Designing a nanobody against L-rhamnose mutarotase

The target is a bacterial L-rhamnose mutarotase: MQRYGMTLMLKDDDEIVERYKEYHRKAWPEVVSRLRENGIMEMRIYLLGRRMFMYMEAVDGFSPERDFPKLAQDSRYREWDELMRTHQERAPEAKPEDWWAPMEEVFDLSSQ

The starting nanobody, numbered sequentially along its chain, is: EVQLVESGGGLVQAGGSLRLSCVASGINVNLHIMAWYRQPPGNERDWVATIDDMGPLYADSVKGRFTVSRDNAKNTLYLQMNSLEPEDTATYYCWDMKNKIWGQGTLVTVSS

Predicted structure:
């Protein structure tokens, strides 16, 4: 089990924040399917104001550098990603082509 | 083959109005997520507005002044621009989010 945390901000606009939540109540089935097919087992996105945190669990052997680009091969996933970007601010810590910034895991209770 | 052709740009006084058109071929504008972007002189392209099944969404800088709409019979995306300001001076581009296709752009110049 591979675990990841990622972060970015939504744009500072109440309508944008509410619209973003609405899209995720009924995410496109094709996007959900591509995430699962890519070895992502769980994904939760949390929001405080406009601050976002995404927690993700993936299969053993998952590699973000290798496996996230595979999602971009799907046209429906690309369309979803572009739509989400109109609601988001790219994280300043992200690579130029990425929007979410990866976070360091600093505590794992199960390893204690 | 998807093509987008913008028109309606020109020189206008501050406080004035313009309506931009984007005529599409190869897609149905009512079935795609469509957007307007603009590129001010010497700057990068900035998002202006998006329209999809949930309706329009606008950047803060144009909210209340610009209206995006679609005409199914003419397969055309519109941007109605009111209360124009010199800061709105830019080349405006139509964007089909699914196919990642730009139009050629139409120049809007707002004089004081």

All structures and outcomes here are computed, not measured by experiment.

If the starting design acquires Met54Lys, which way does predicted binding move?

Result: Upward. Met54, in CDR2, lies against the target's helical residues Arg19, Glu22 and Tyr23. Lysine keeps that packing and adds a salt bridge to Glu22, the likely source of the gain, plus a backbone hydrogen bond to Arg19. Elsewhere, binder Trp47 meets target Ile16, while binder Asp52 loses its salt bridge to Arg19. This variant becomes the incumbent, the best design so far.

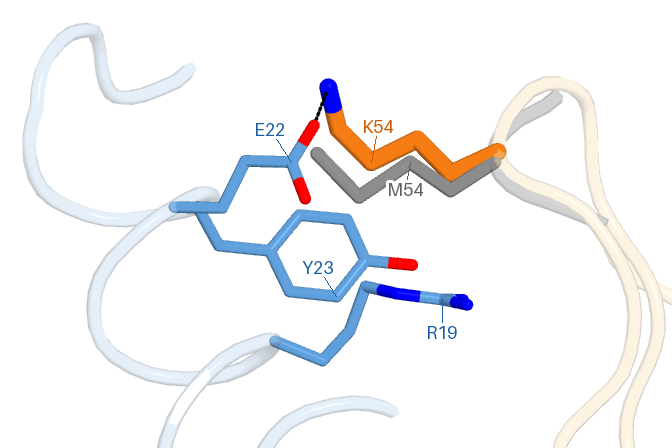
Met54Lys beside target Arg19, Glu22 and Tyr23, with the old side chain gray, the new one orange and target residues blue. These views use one predicted model apiece and draw its polar contacts as dashes; only those that persist from model to model count as bonds in the text.

Would a Lys100Val variant beat the incumbent at binding the target?

Result: Probably not; it is predicted to fall short. Lys100, in CDR3, only grazes target Arg78 and Glu82, and valine similarly grazes Glu79 and Glu82. Losing a positive charge near Glu82 may matter, but contacts also shift elsewhere: binder Lys54 loses its salt bridge as Asp52 regains its own.

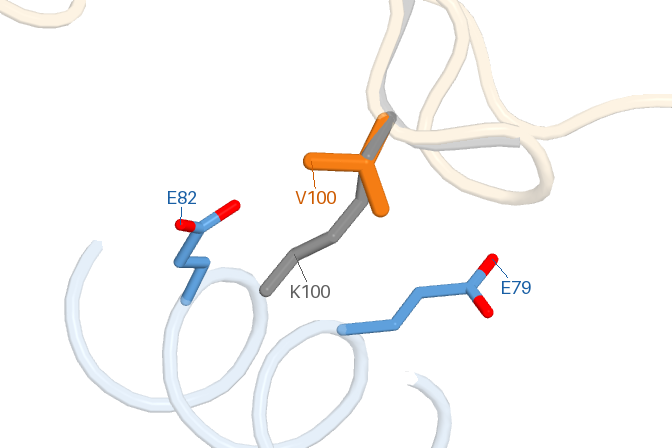
Lys100Val near target Glu79 and Glu82, with the old binder superimposed on the new pose.

Up, down or flat: how does Lys54Pro affect predicted binding?

Result: Sharply down, with no reliable binding arrangement found. Proline lacks the reach and charge to pair with target Glu22 as lysine does, and its ring may also distort CDR2.

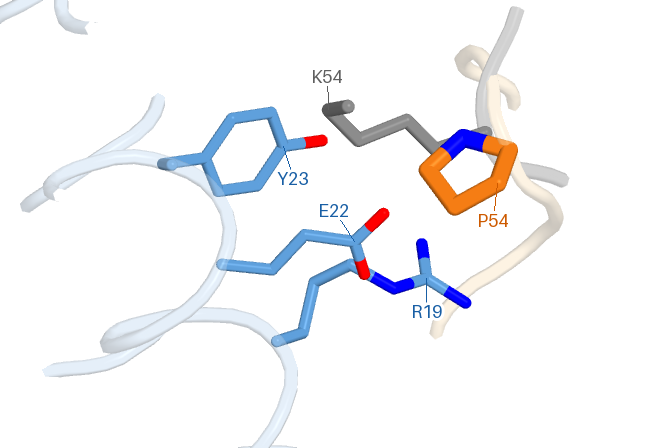
Lys54Pro overlaid on the earlier pose, with target Arg19, Glu22 and Tyr23.

Suppose the incumbent takes Ile33Lys. Where does predicted binding go?

Result: Steeply downward, and the complex cannot be modelled with confidence. Ile33, in CDR1, rests against target Trp28, Glu79 and Leu83. Despite the nearby glutamate, this largely hydrophobic patch probably cannot accommodate a long, charged side chain.

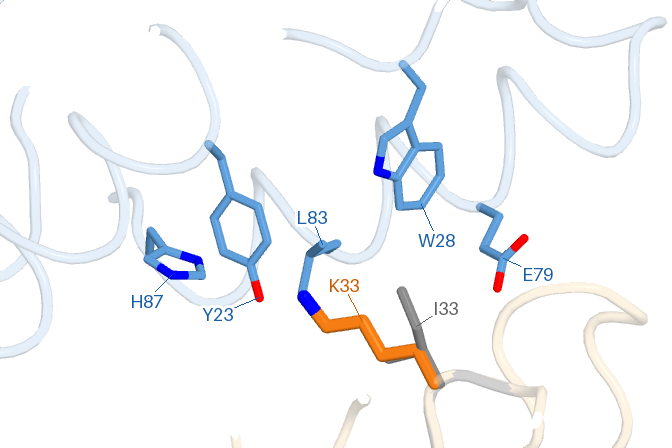
Ile33Lys overlaid on the earlier pose, with target Tyr23, Trp28, Glu79, Leu83 and His87.

If built, would Asp52Leu outperform the incumbent?

Result: Probably not; weaker binding is expected. Asp52, in CDR2, hydrogen-bonds to target Tyr23, which a leucine side chain cannot do. The nanobody is modelled in a different pose, where Leu52 merely brushes target Val59.

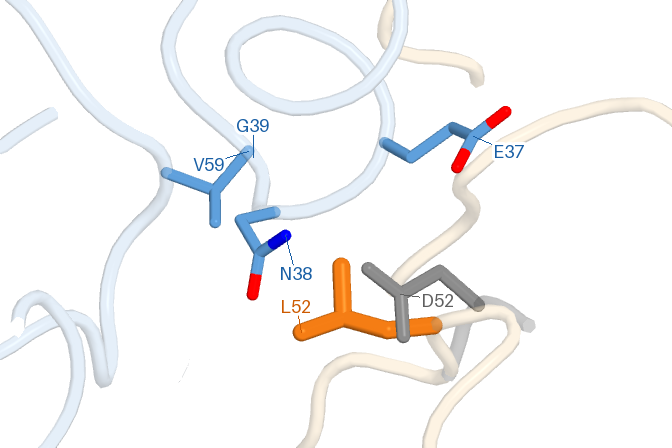
Asp52Leu with target Glu37, Asn38, Gly39 and Val59, the old binder superimposed on the new pose.

Does Asp52Phe send predicted binding up, down or nowhere?

Result: Far down, leaving no trustworthy pose. Like leucine, phenylalanine cannot supply the hydrogen bond to target Tyr23, and it is bulkier still. The position seems to need a small polar group.

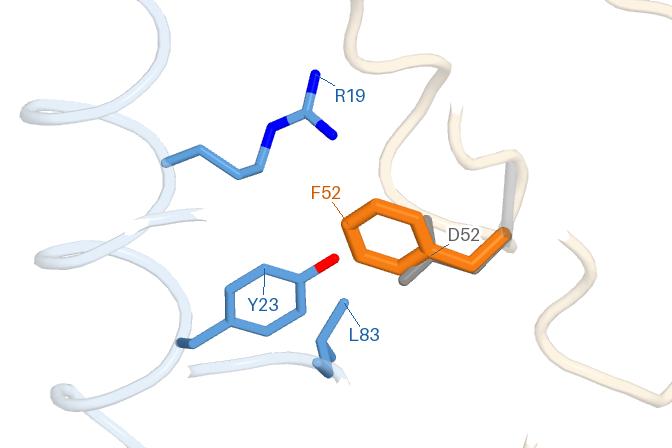
Asp52Phe overlaid on the earlier pose, with target Arg19, Tyr23 and Leu83.

With Lys98Arg in the incumbent, which way does predicted binding move?

Result: Strongly upward. Lys98, in CDR3, simply packs against target Glu79. Arginine forms a salt bridge with it, reaches Ser75 and makes a backbone hydrogen bond to Arg78. Binder Ile33 and Met97 also gain contacts with Glu79, and Lys100 settles against Glu82. Arginine's longer reach and broad charged tip apparently outweigh its closeness to the target's like-charged Arg76. This variant is the new incumbent.

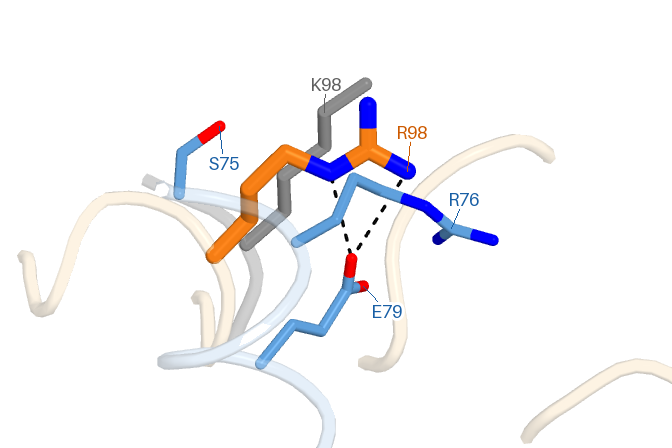
Lys98Arg beside target Ser75, Arg76 and Glu79.

Would Leu31Tyr bind the target better than the incumbent?

Result: Probably not; they are predicted to be about even. Either residue at this CDR1 position only skims target Glu79. Binder Pro56 gains a backbone hydrogen bond to target Arg19 without evident benefit, and Leu31 stays.

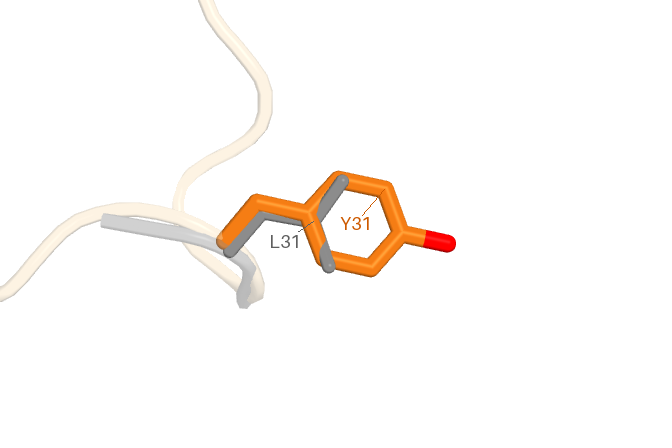
Leu31Tyr, with no target residue near enough to draw.

Up, down or flat: what is predicted for Lys100Asn?

Result: Down. In the incumbent, Lys100 packs against target Glu82 and forms a salt bridge with it. The shorter, neutral asparagine does neither and just grazes Arg78, while binder Met97 loses contact with Glu79. As with valine, removing the charge appears costly.

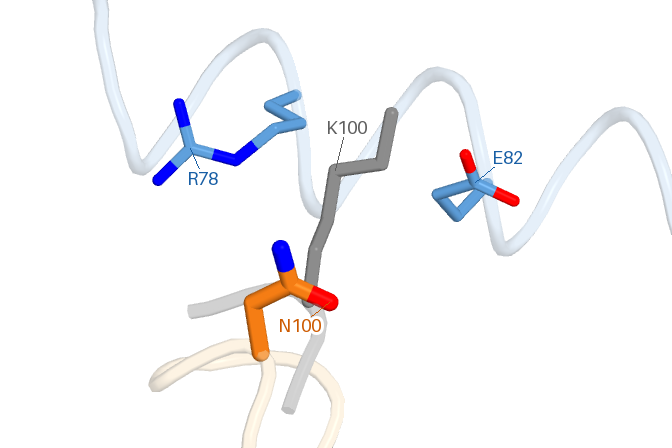
Lys100Asn near target Arg78 and Glu82.

If the incumbent acquires Gly55Leu, where does predicted binding head?

Result: A long way downward. Gly55, in CDR2, lightly touches target Arg19, and leucine makes a backbone hydrogen bond to it, so the contacts do not explain the loss. The loop may need a backbone shape that glycine adopts more easily.

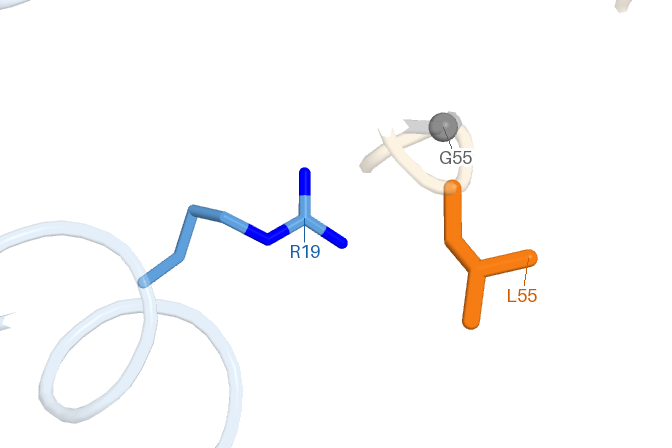
Gly55Leu beside target Arg19.

Would an Arg98Gln variant surpass the incumbent?

Result: Probably not; it is predicted to fall far short and has no dependable pose. Glutamine can hydrogen-bond, but being shorter and uncharged it cannot reproduce arginine's salt bridge to target Glu79.

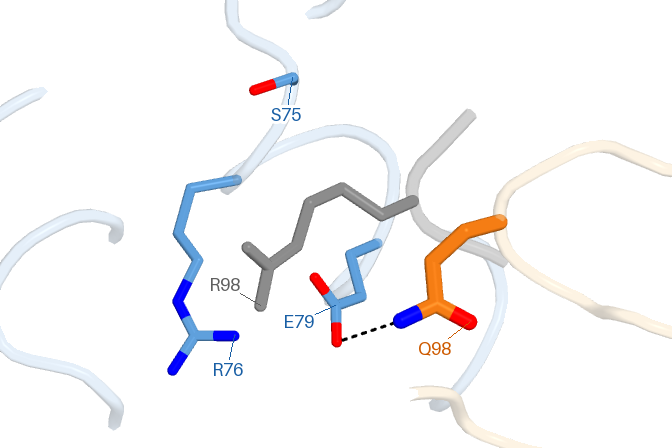
Arg98Gln with target Ser75, Arg76 and Glu79.

Is predicted binding higher, lower or unchanged with Leu57Lys?

Result: Much lower, with no convincing complex. Leu57, in CDR2, nestles among target Glu15, Ile16, Arg19 and His87. Lysine might in principle pair with Glu15, but it likely spoils the hydrophobic fit and brings a positive charge close to Arg19.

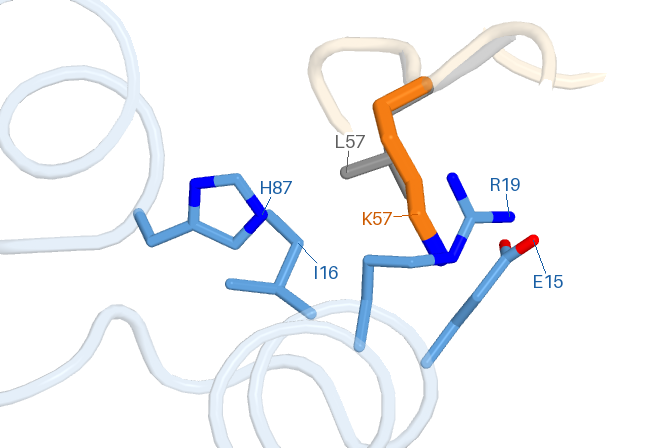
Leu57Lys overlaid on the earlier pose, with target Glu15, Ile16, Arg19 and His87.

Suppose Ile33Val enters the incumbent. Which way does predicted binding go?

Result: Upward. Valine keeps isoleucine's packing against target Trp28, Glu79 and Leu83, along with the backbone hydrogen bond to Glu79. The unchanged contacts leave the gain unexplained, though a hydrophobic side chain one carbon smaller may fit more comfortably. This variant takes over as incumbent.

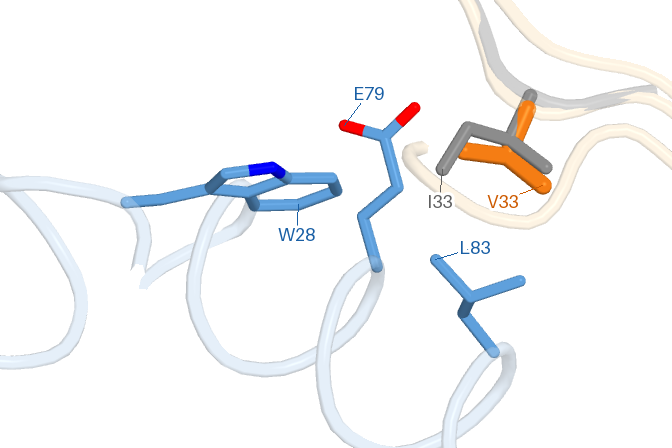
Ile33Val beside target Trp28, Glu79 and Leu83.

If built, would Met97Gln beat the incumbent?

Result: Probably not; a large loss is predicted, and the pose becomes unreliable. Met97, in CDR3, lies along a target helix against Glu79, Glu82 and Leu83. Glutamine is similar in size, so its polar amide is the likely trouble beside Leu83.

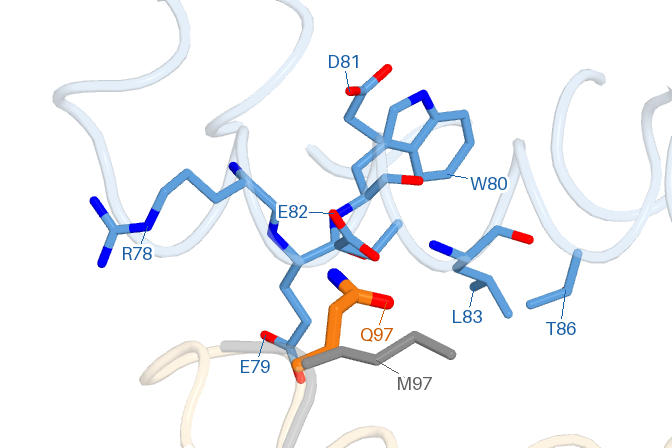
Met97Gln overlaid on the earlier pose, with target Arg78 through Leu83 and Thr86.

Up, down or flat: how does Arg98Asp change predicted binding?

Result: Far down, without a credible pose. Arg98 now packs against target Ser75, Arg76 and Glu79 and keeps its salt bridge to Glu79. Aspartate probably turns that attraction into repulsion, and the nearby Arg76 offers no apparent rescue.

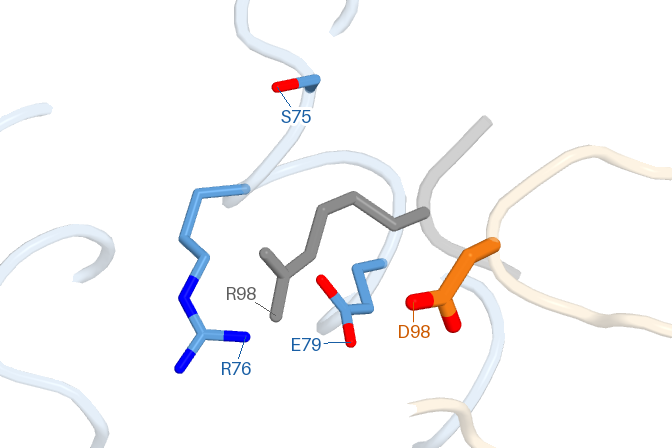
Arg98Asp with target Ser75, Arg76 and Glu79.

Give the incumbent Leu31His, and where does predicted binding move?

Result: Essentially nowhere. Histidine, like leucine and tyrosine, makes only glancing contact with target Glu79, suggesting that this position lies at the fringe of the interface. The incumbent stays.

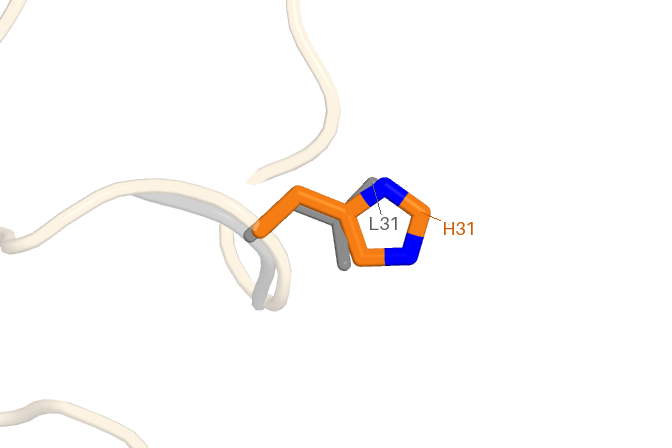
Leu31His, with no target residue close enough to appear.

Would Arg98Asn bind better than the incumbent?

Result: Probably not; it is expected to be much weaker, and no pose stands out as reliable. Asparagine avoids aspartate's negative charge but cannot form the salt bridge to target Glu79, so polarity alone seems insufficient.

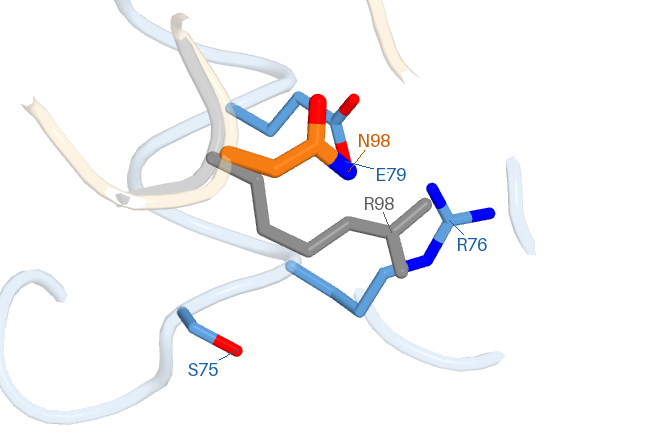
Arg98Asn overlaid on the earlier pose, with target Ser75, Arg76 and Glu79.

Does predicted binding rise, fall or hold with Arg98Gly?

Result: It falls steeply. Glycine makes a backbone hydrogen bond to target Arg78, but the salt bridge and the packing against Ser75, Arg76 and Glu79 are gone. The side chain evidently does most of the work here.

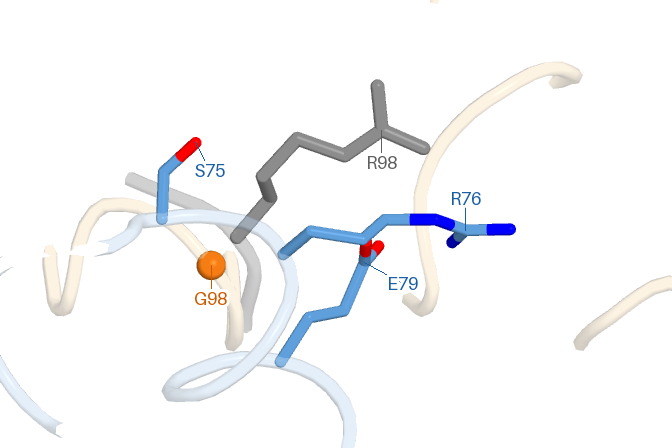
Arg98Gly with target Ser75, Arg76 and Glu79.

The best design overall carries Ile33Val+Met54Lys+Lys98Arg. It has a confidently modelled interface and is predicted to bind far better than the start.

Its sequence is: EVQLVESGGGLVQAGGSLRLSCVASGINVNLHVMAWYRQPPGNERDWVATIDDKGPLYADSVKGRFTVSRDNAKNTLYLQMNSLEPEDTATYYCWDMRNKIWGQGTLVTVSS

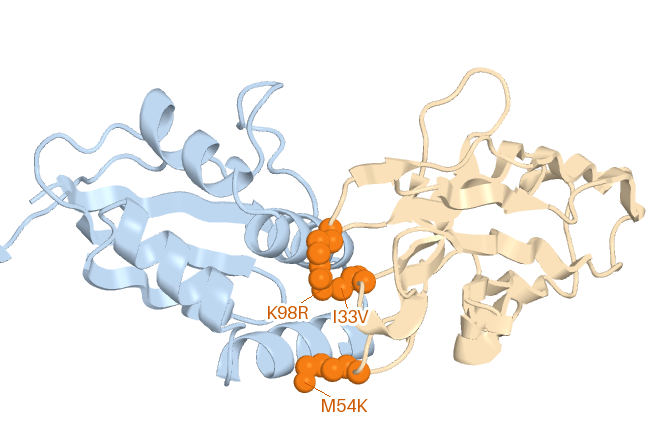
The final complex, with the target pale blue, the binder pale orange and side chains that differ from the start as orange spheres.

What does this target want from a binder? The predictions favor long, positive side chains facing its helical glutamates: above all Arg98 at target Glu79, then Lys54 at Glu22 and Lys100 at Glu82. They also favor hydrophobic packing from binder Val33 against target Trp28 and Leu83, Met97 against Leu83, and Leu57 against Ile16 and its neighbors. Binder Asp52 supplies a hydrogen bond to target Tyr23, and Gly55 is best retained.

In the framework, binder Trp47 rests on target Ile16 and Thr86, and Lys63 pairs with Asp13 and Glu15, though neither was varied. Binder position 31 tolerates both replacements tried. The predictions disfavor lysine at 33 or 57, glutamine at 97, hydrophobic bulk at 52 or 55, proline at 54, and losing the positive charge at 98 or 100.